The binder covers a surface of the transcriptional regulator MraZ made mostly of strands and adjoining loops, where lysine and arginine side chains lie among exposed backbone groups and small nonpolar patches. All structures and effects on binding described here are computed, and none has been measured.

Target sequence: MTTYEHTLEGVYEHKMDPKCRVSVPSDWRVTAGSGTLRLMRSNAYKLPTLRVLTEQEFATILGEIQNRSDWTPAQRRMMSGKLYSDCQKTKLNPQGKLLVPKALCSHPNIEPEGQVTLVGRGAYFEIISPDNYEEMRVREEAEIAELNAEMDIF

Starting minibinder, 89 residues: MSIIFRKLAARLKSIIEELKQAKSASELDEIIDRFMKLAYDLFDNGYKEESKEAADIVGDFMQDGIYTEKLYREFLSDMEKLLKKMEAQ

The two are predicted to dock like this:
């Protein structure tokens, strides 16, 4: 059973500032928390993103890796190692801006003063380039088409 | 200087002393947490310029994603400058 205590909803476009900082929607600031966040190099529908994780969500992902019964111990260590190497800690500042280390910007092809799209995913959100977001929407609809035909939610 | 502002400056001074004694990345993470909480408390009490400066100091320290000796020295120096500004009010 999945329980959502903090929900990050919607899609927003913002411009990064000259120091690679981006405004986070005010509704997300409480859910994103005042504590340590992690930026993870990730992919959504094979498009590069930065996933923004709470400490709780990071621990959830790590636990899922460690509990994969279909993986060997060596495979679990490989995946856990990748998770740690692809994450960096960050903070949300009192002005509501997320700090994005410059070294991470190349992965999702975002730049200081450039446009970015923030995508709510419930327990986390993602940072993606606007062009890749448009492509992601197309891939996402194609991927879920059969499931949606059965439920007819979207 | 108000009593609240004086207490916030004293907190910064305490954080600076801890930073001087820090020996591990874990201790640095704790110091960043305490300093960012101070930035939020400055903001909540209406000291928005000091809050922004504190947050910018954290951002500059974290922007490369790696703790280096150069960044540590800049972090400490910037915190000491902020404290001086606060004590001069």
């Amino acid at each position: 059973m999945t329980t959502y205590e903090h929900t990050l909803e919607g899609v927003y476009e913002h411009k990064m500032d000259p120091k690679c900082r981006v405004s986070v929607p005010s509704d997300w600031r409480v859910t994103a928390g005042s504590g340590t966040l992690r930026l993870m190099r990730s992919n959504a529908y094979k498009l590069p993103t930065l996933r923004v994780l709470t400490e709780q969500e990071f621990a959830t992902i790590l636990g899922e890796i460690q509990n994969r019964s279909d993986w060997t111990p060596a495979q679990r260590r490989m995946m856990s190692g990748k998770l740690y190497s692809d994450c960096q800690k960050t903070k949300l500042n009192p002005q509501g801006k997320l700090l994005v280390p410059k070294a991470l910007c190349s992965h999702p092809n975002i730049e200081p003063e450039g446009q970015v799209t923030l995508v709510g995913r419930g327990a986390y959100f993602e940072i993606i380039s606007p062009d890749n977001y448009e492509e992601m929407r197309v891939r996402e609809e194609a991927e879920i088409a059969e499931l949606n035909a059965e439920m007819d939610i979207f | 200087m108000s009593i609240i502002f004086r207490k916030l400056a004293a907190r910064l001074k305490s954080i600076i002393e801890e930073l001087k004694q820090a020996k591990s990345a874990s201790e640095l993470d704790e110091i960043i947490d305490r300093f960012m909480k101070l930035a939020y408390d400055l903001f909540d009490n209406g000291y928005k310029e000091e809050s922004k400066e504190a947050a910018d100091i954290v951002g500059d320290f974290m922007q490369d994603g790696i703790y280096t000796e150069k960044l540590y020295r800049e972090f400490l120096s910037d915190m000491e400058k902020l404290l001086k500004k606060m004590e001069a009010q």

Binder helix 2 runs along target K89 to P94, while helix 3 presents acidic side chains to target K19 and R21. Each design is compared with the reference, the best sequence up to that point, which is initially the starting binder.

## Design 1: M36Y/Q63G

M36Y/Q63G gives a poorer predicted binder and is not kept. Binder Y36 rests against target K91 and N93 as the methionine does, and G63 retains the backbone hydrogen bond to target K102, which needs no side chain. Binder D64 even gains a salt bridge to K102, so the contacts do not explain the decline.

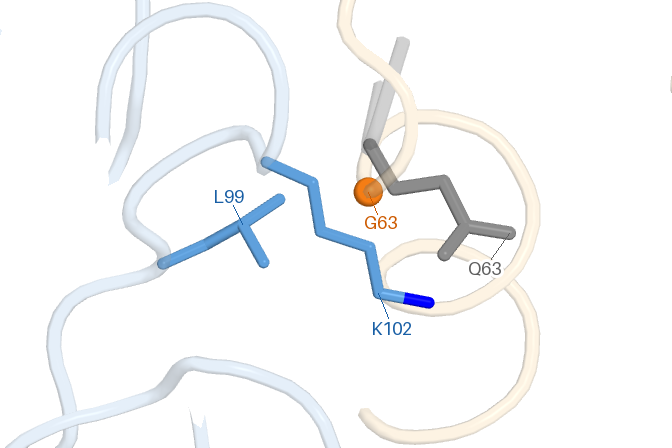
Q63G near target L99 and K102, with the old side chain in gray, the new in orange and target residues in blue. Throughout, dashed lines are the polar contacts of just the one model drawn; the text goes by what most predictions agree on, which may be fewer bonds.

## Design 2: D29M/Y40G

With D29M/Y40G in helix 2, the design is a far poorer predicted binder and cannot be placed reliably on the target. In the reference, binder D29 forms a salt bridge with target K89, and binder Y40 lies against target N93 and P94 while hydrogen bonding to the backbone of L92 and N93. Methionine lacks the charge and glycine lacks the ring and hydroxyl, so either loss could contribute.

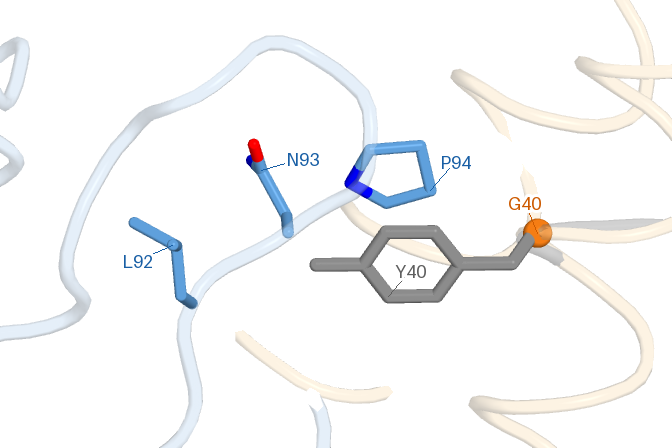
Y40G overlaid on the reference pose, beside target L92, N93 and P94.

## Design 3: M36L/Q63R

M36L/Q63R yields a much poorer predicted binder, with no dependable model of the complex. Branched leucine may fit less well than methionine against target K91 and N93. Arginine at binder position 63, whose backbone bonds to target K102 in the reference, could bring like charges together. Neither possibility is tested separately.

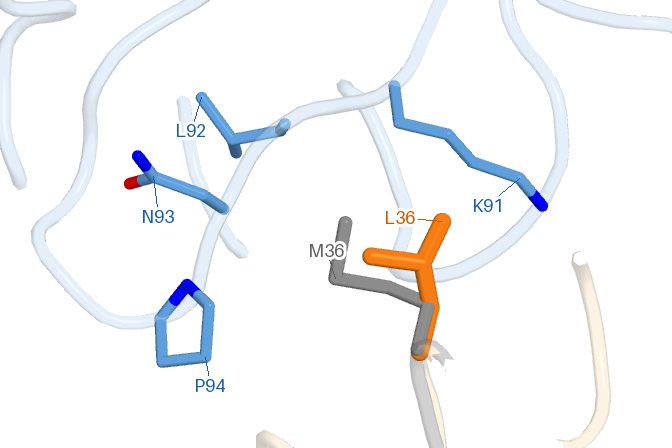
M36L superimposed on the reference pose, with target K91 to P94.

## Design 4: M36Y/D56Y

The M36Y/D56Y design is a far poorer predicted binder, and its position on the target is uncertain. Tyrosines replace both the methionine lying against target K91 and N93 and the helix 3 aspartate paired with target R21. Because M36Y still allows a defined complex in design 1, the bulk of Y56, alone or together with Y36, is a plausible cause.

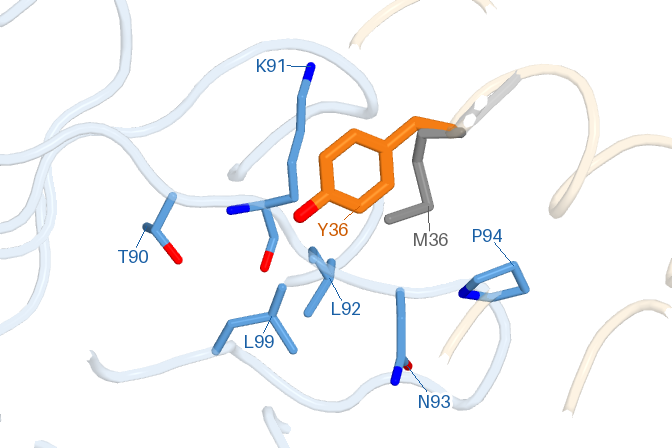
M36Y placed in the reference pose, near target T90 to P94 and L99.

## Design 5: F43Y/R73Q

F43Y/R73Q produces a comparable predicted binder, leaving the reference unchanged. Either ring at binder position 43 in helix 2 meets target P94, consistent with the tendency of aromatic faces to stack on proline. Position 73 in helix 4 has no steady target contact before or after. Binder Y40 gains a hydrogen bond to the backbone of target G33, without evident benefit.

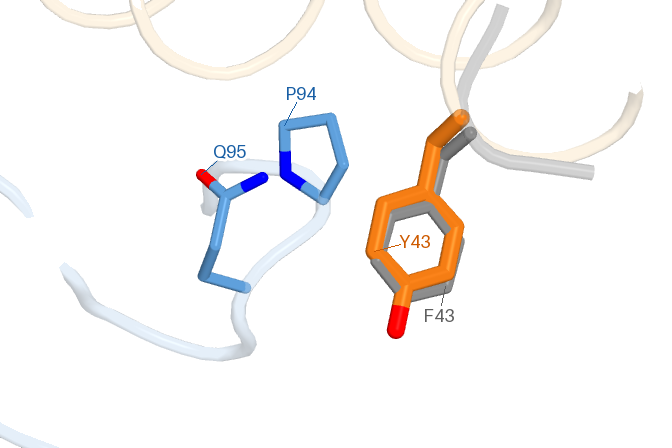
F43Y beside target P94 and Q95.

## Design 6: K23R/G59E

K23R/G59E makes a better predicted binder and becomes the reference. Binder G59 in helix 3 only grazes target R21 and L99, whereas glutamate forms a salt bridge with R21, hydrogen bonds to target N93 and lies against L99. An acidic side chain appears to fill an unused space beside a positive charge. Binder loop position 23 makes no lasting target contact as either residue, so G59E is the likelier contributor, although the two are not separated.

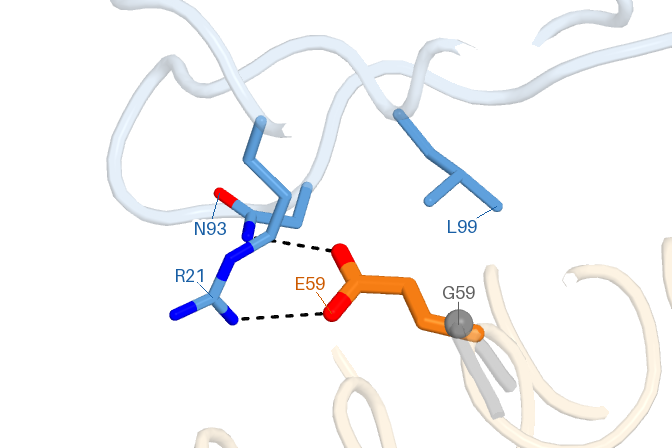
G59E with target R21, N93 and L99.

## Design 7: I32Y/M62Q

Introducing I32Y/M62Q results in a much poorer predicted binder. Binder M62 in helix 3 sits against target T90 and K91, but the more polar glutamine only brushes target Q88 and L99. Binder Y32 loses the isoleucine's marginal contact with K91, and binder D33 no longer hydrogen bonds to target T36. Lost nonpolar packing along the strand may be responsible, with either substitution contributing.

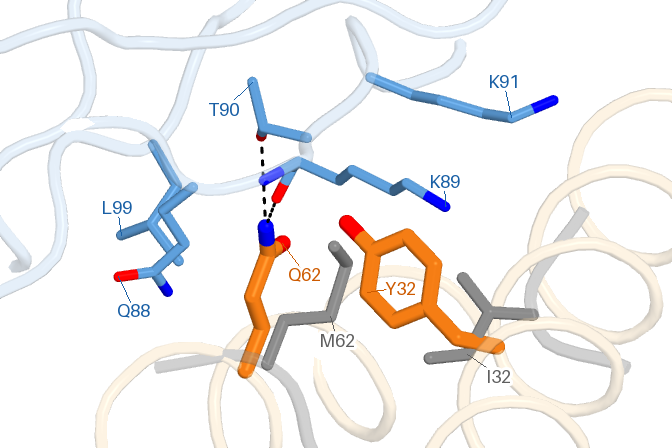
M62Q and I32Y near target Q88 to K91 and L99.

## Design 8: A55G/D56G

A55G/D56G in helix 3 is about as good a predicted binder as the reference and is not adopted. The glycines give up the light contact of A55 with target N93 and P94 and the salt bridge of D56 with target R21. Meanwhile, binder E59 gains packing against R21, and binder M62 against target K89. The D56 bridge seems dispensable here, perhaps because E59 engages the same arginine.

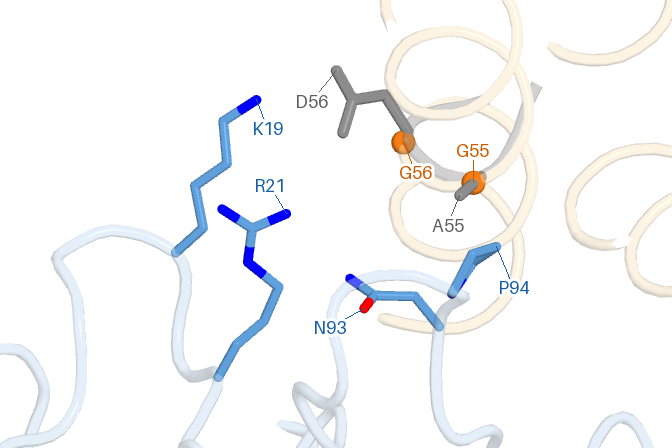
D56G and A55G with target K19, R21, N93 and P94.

## Design 9: M36W/F43N

The pair M36W/F43N gives a poorer predicted binder. Binder W36 keeps the methionine's contacts with target K91 and N93, and also touches target L92 and hydrogen bonds to its backbone. Binder N43 still reaches target P94, though a small amide probably covers proline less well than a ring does. That change or the bulk of tryptophan may outweigh the added contacts.

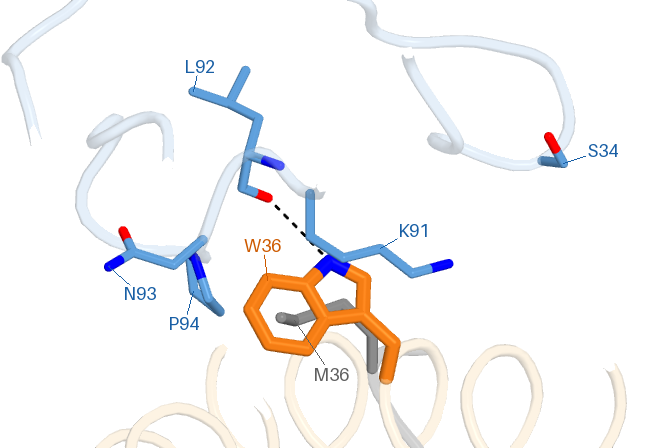
M36W beside target S34 and K91 to P94.

## Design 10: D33Q/Y40R

With D33Q/Y40R, the sequence is a far poorer predicted binder. Binder Q33 keeps the hydrogen bond to target T36 and adds one to the T90 backbone, but a hydrogen bond replaces the salt bridge to target K91. Binder R40 bonds to the backbone of target N93 and P94, yet loses the tyrosine's contacts with G33, S34 and L92. Salt bridges from binder D29 and D56 also disappear. Both substitutions make the binder more positive, which probably suits this basic surface badly.

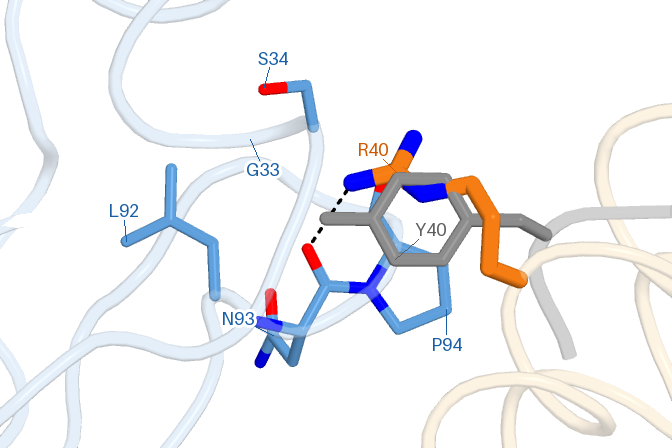
Y40R with target G33, S34 and L92 to P94.

## Design 11: K37H/Y40S

K37H/Y40S leads to a much poorer predicted binder. Binder Y40 spans from target G33 and S34 to L92, N93 and P94, whereas serine only skims P94 and appears too short to deliver its hydroxyl to the backbone. Binder H37 loses the lysine's faint contact with S34. The contacts of binder D33 with target T36 and binder M62 with target K91 are lost too, suggesting a wider loosening.

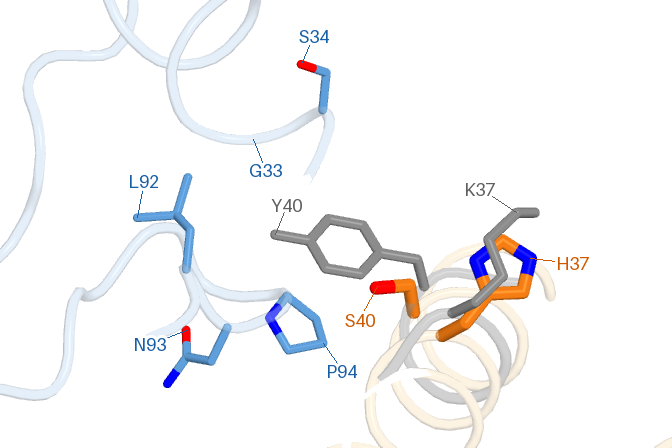
Y40S and K37H near target G33, S34 and L92 to P94.

## Design 12: I32L/M79S

The I32L/M79S design is a better predicted binder, and both substitutions join K23R/G59E in the reference. Binder L32, like isoleucine, has only marginal contact with target K91, and position 79 in helix 4 has no steady contact in either form. The gains appear elsewhere: binder D33 and M36 now meet target S34, and binder Y40 meets target G35. Helix 2 may settle closer to this loop, but the substituted residues' own contacts do not explain why.

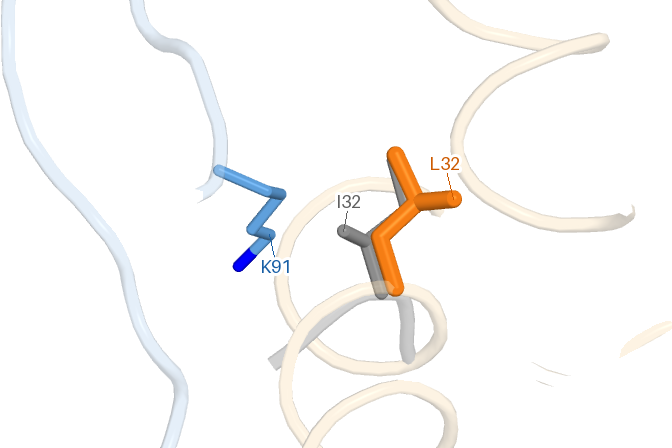
I32L beside target K91.

## Design 13: K7Q/E59D

K7Q/E59D leaves a roughly equivalent predicted binder and is not carried forward. Although shorter, binder D59 preserves the salt bridge to target R21, the hydrogen bond to N93 and the contact with L99, suggesting that the carboxylate matters more than its exact reach. Binder position 7 in helix 1 has no persistent target contact in either design.

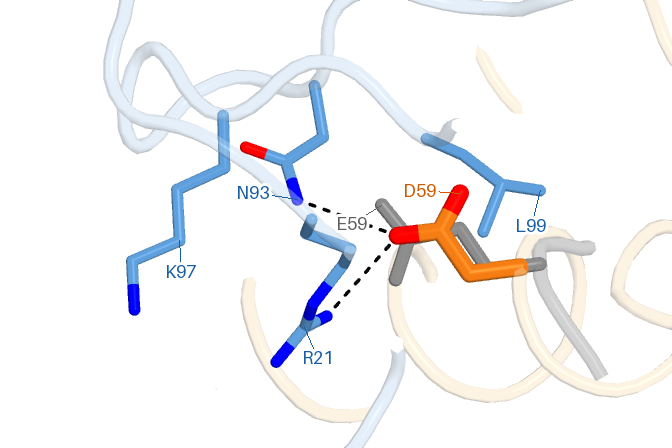
E59D with target R21, N93, K97 and L99.

## Design 14: L32K/Y40M

Combining L32K/Y40M produces a far poorer predicted binder. Binder M40 still lies against target N93 and P94, but lacks the tyrosine's hydrogen bonds to the target backbone and its contacts with S34 and G35. Binder D33 and M36 also lose touch with S34. Nonpolar packing alone seems insufficient at position 40, although binder K32, which makes no steady contact, may also be repelled by target K91.

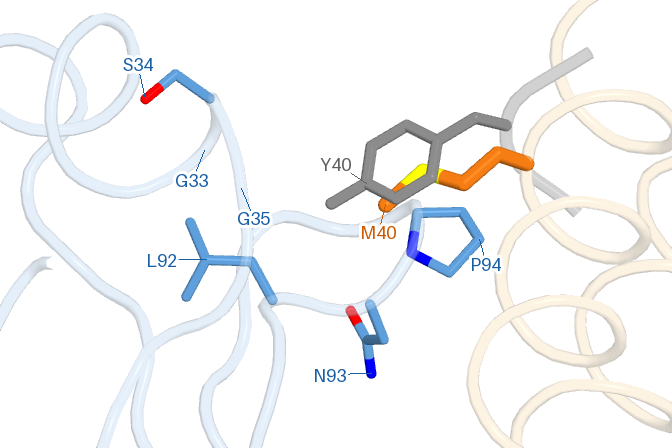
Y40M near target G33 to G35 and L92 to P94.

## Design 15: K37T/E59Y

K37T/E59Y is a much poorer predicted binder than the reference. Binder Y59 contacts target R21, K91, N93 and L99 and hydrogen bonds to the target backbone, but cannot form the salt bridge to R21. Binder T37 trades packing against target G33 for a hydrogen bond to S34, and binder D56 loses its bridge to target K19. The new contacts apparently fail to offset the lost charge pairing, though K37T may share the cost.

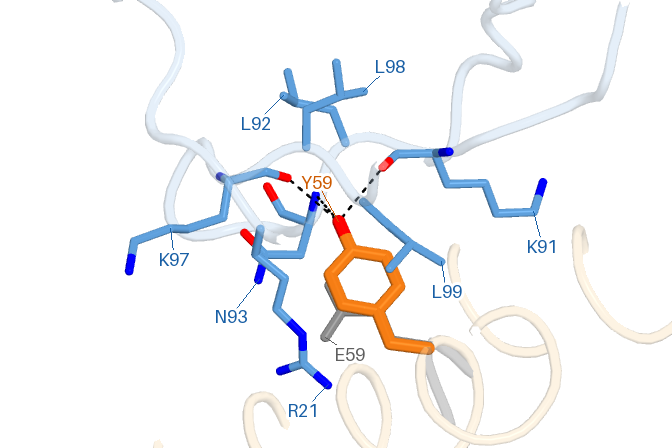
E59Y with target R21, K91 to N93 and K97 to L99.

## The resulting binder and the target's preferences

Design 12 is the best overall. It carries K23R/I32L/G59E/M79S and is a far better predicted binder than the starting sequence, with a confidently modelled interface.

Final sequence: MSIIFRKLAARLKSIIEELKQARSASELDEILDRFMKLAYDLFDNGYKEESKEAADIVEDFMQDGIYTEKLYREFLSDSEKLLKKMEAQ

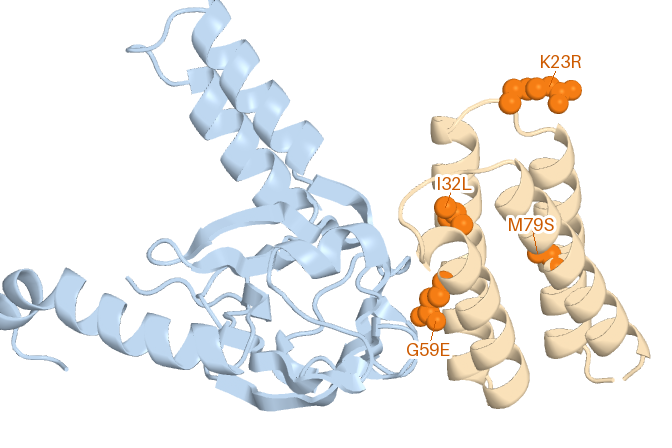
The final complex, with the target in pale blue, the binder in pale orange and side chains that differ from the start as orange spheres.

On binder helix 2, the predictions favor tyrosine at position 40, whose ring and hydroxyl link the target's S34 loop to its L92 to P94 segment. Every design replacing it fares far worse, though always with a second substitution. Around it, they favor aspartate at 33 for target T36 and K91, flexible methionine at 36 against K91 and N93, and an aromatic ring at 43 over P94. Leucine at 32 and serine at 79 are supported only as a pair.

On helix 3, the predictions favor glutamate or aspartate at 59, facing target R21 and N93, and methionine at 62 against target T90 and K91. Binder D56 and D60 add salt bridges to the target's K19 and R21 patch, although D56 appears expendable when E59 is present. The models argue against adding positive charge opposite this basic surface, exchanging packing residues for small or polar ones, and introducing bulky rings at binder positions 36, 56 or 59, even where they create more contacts.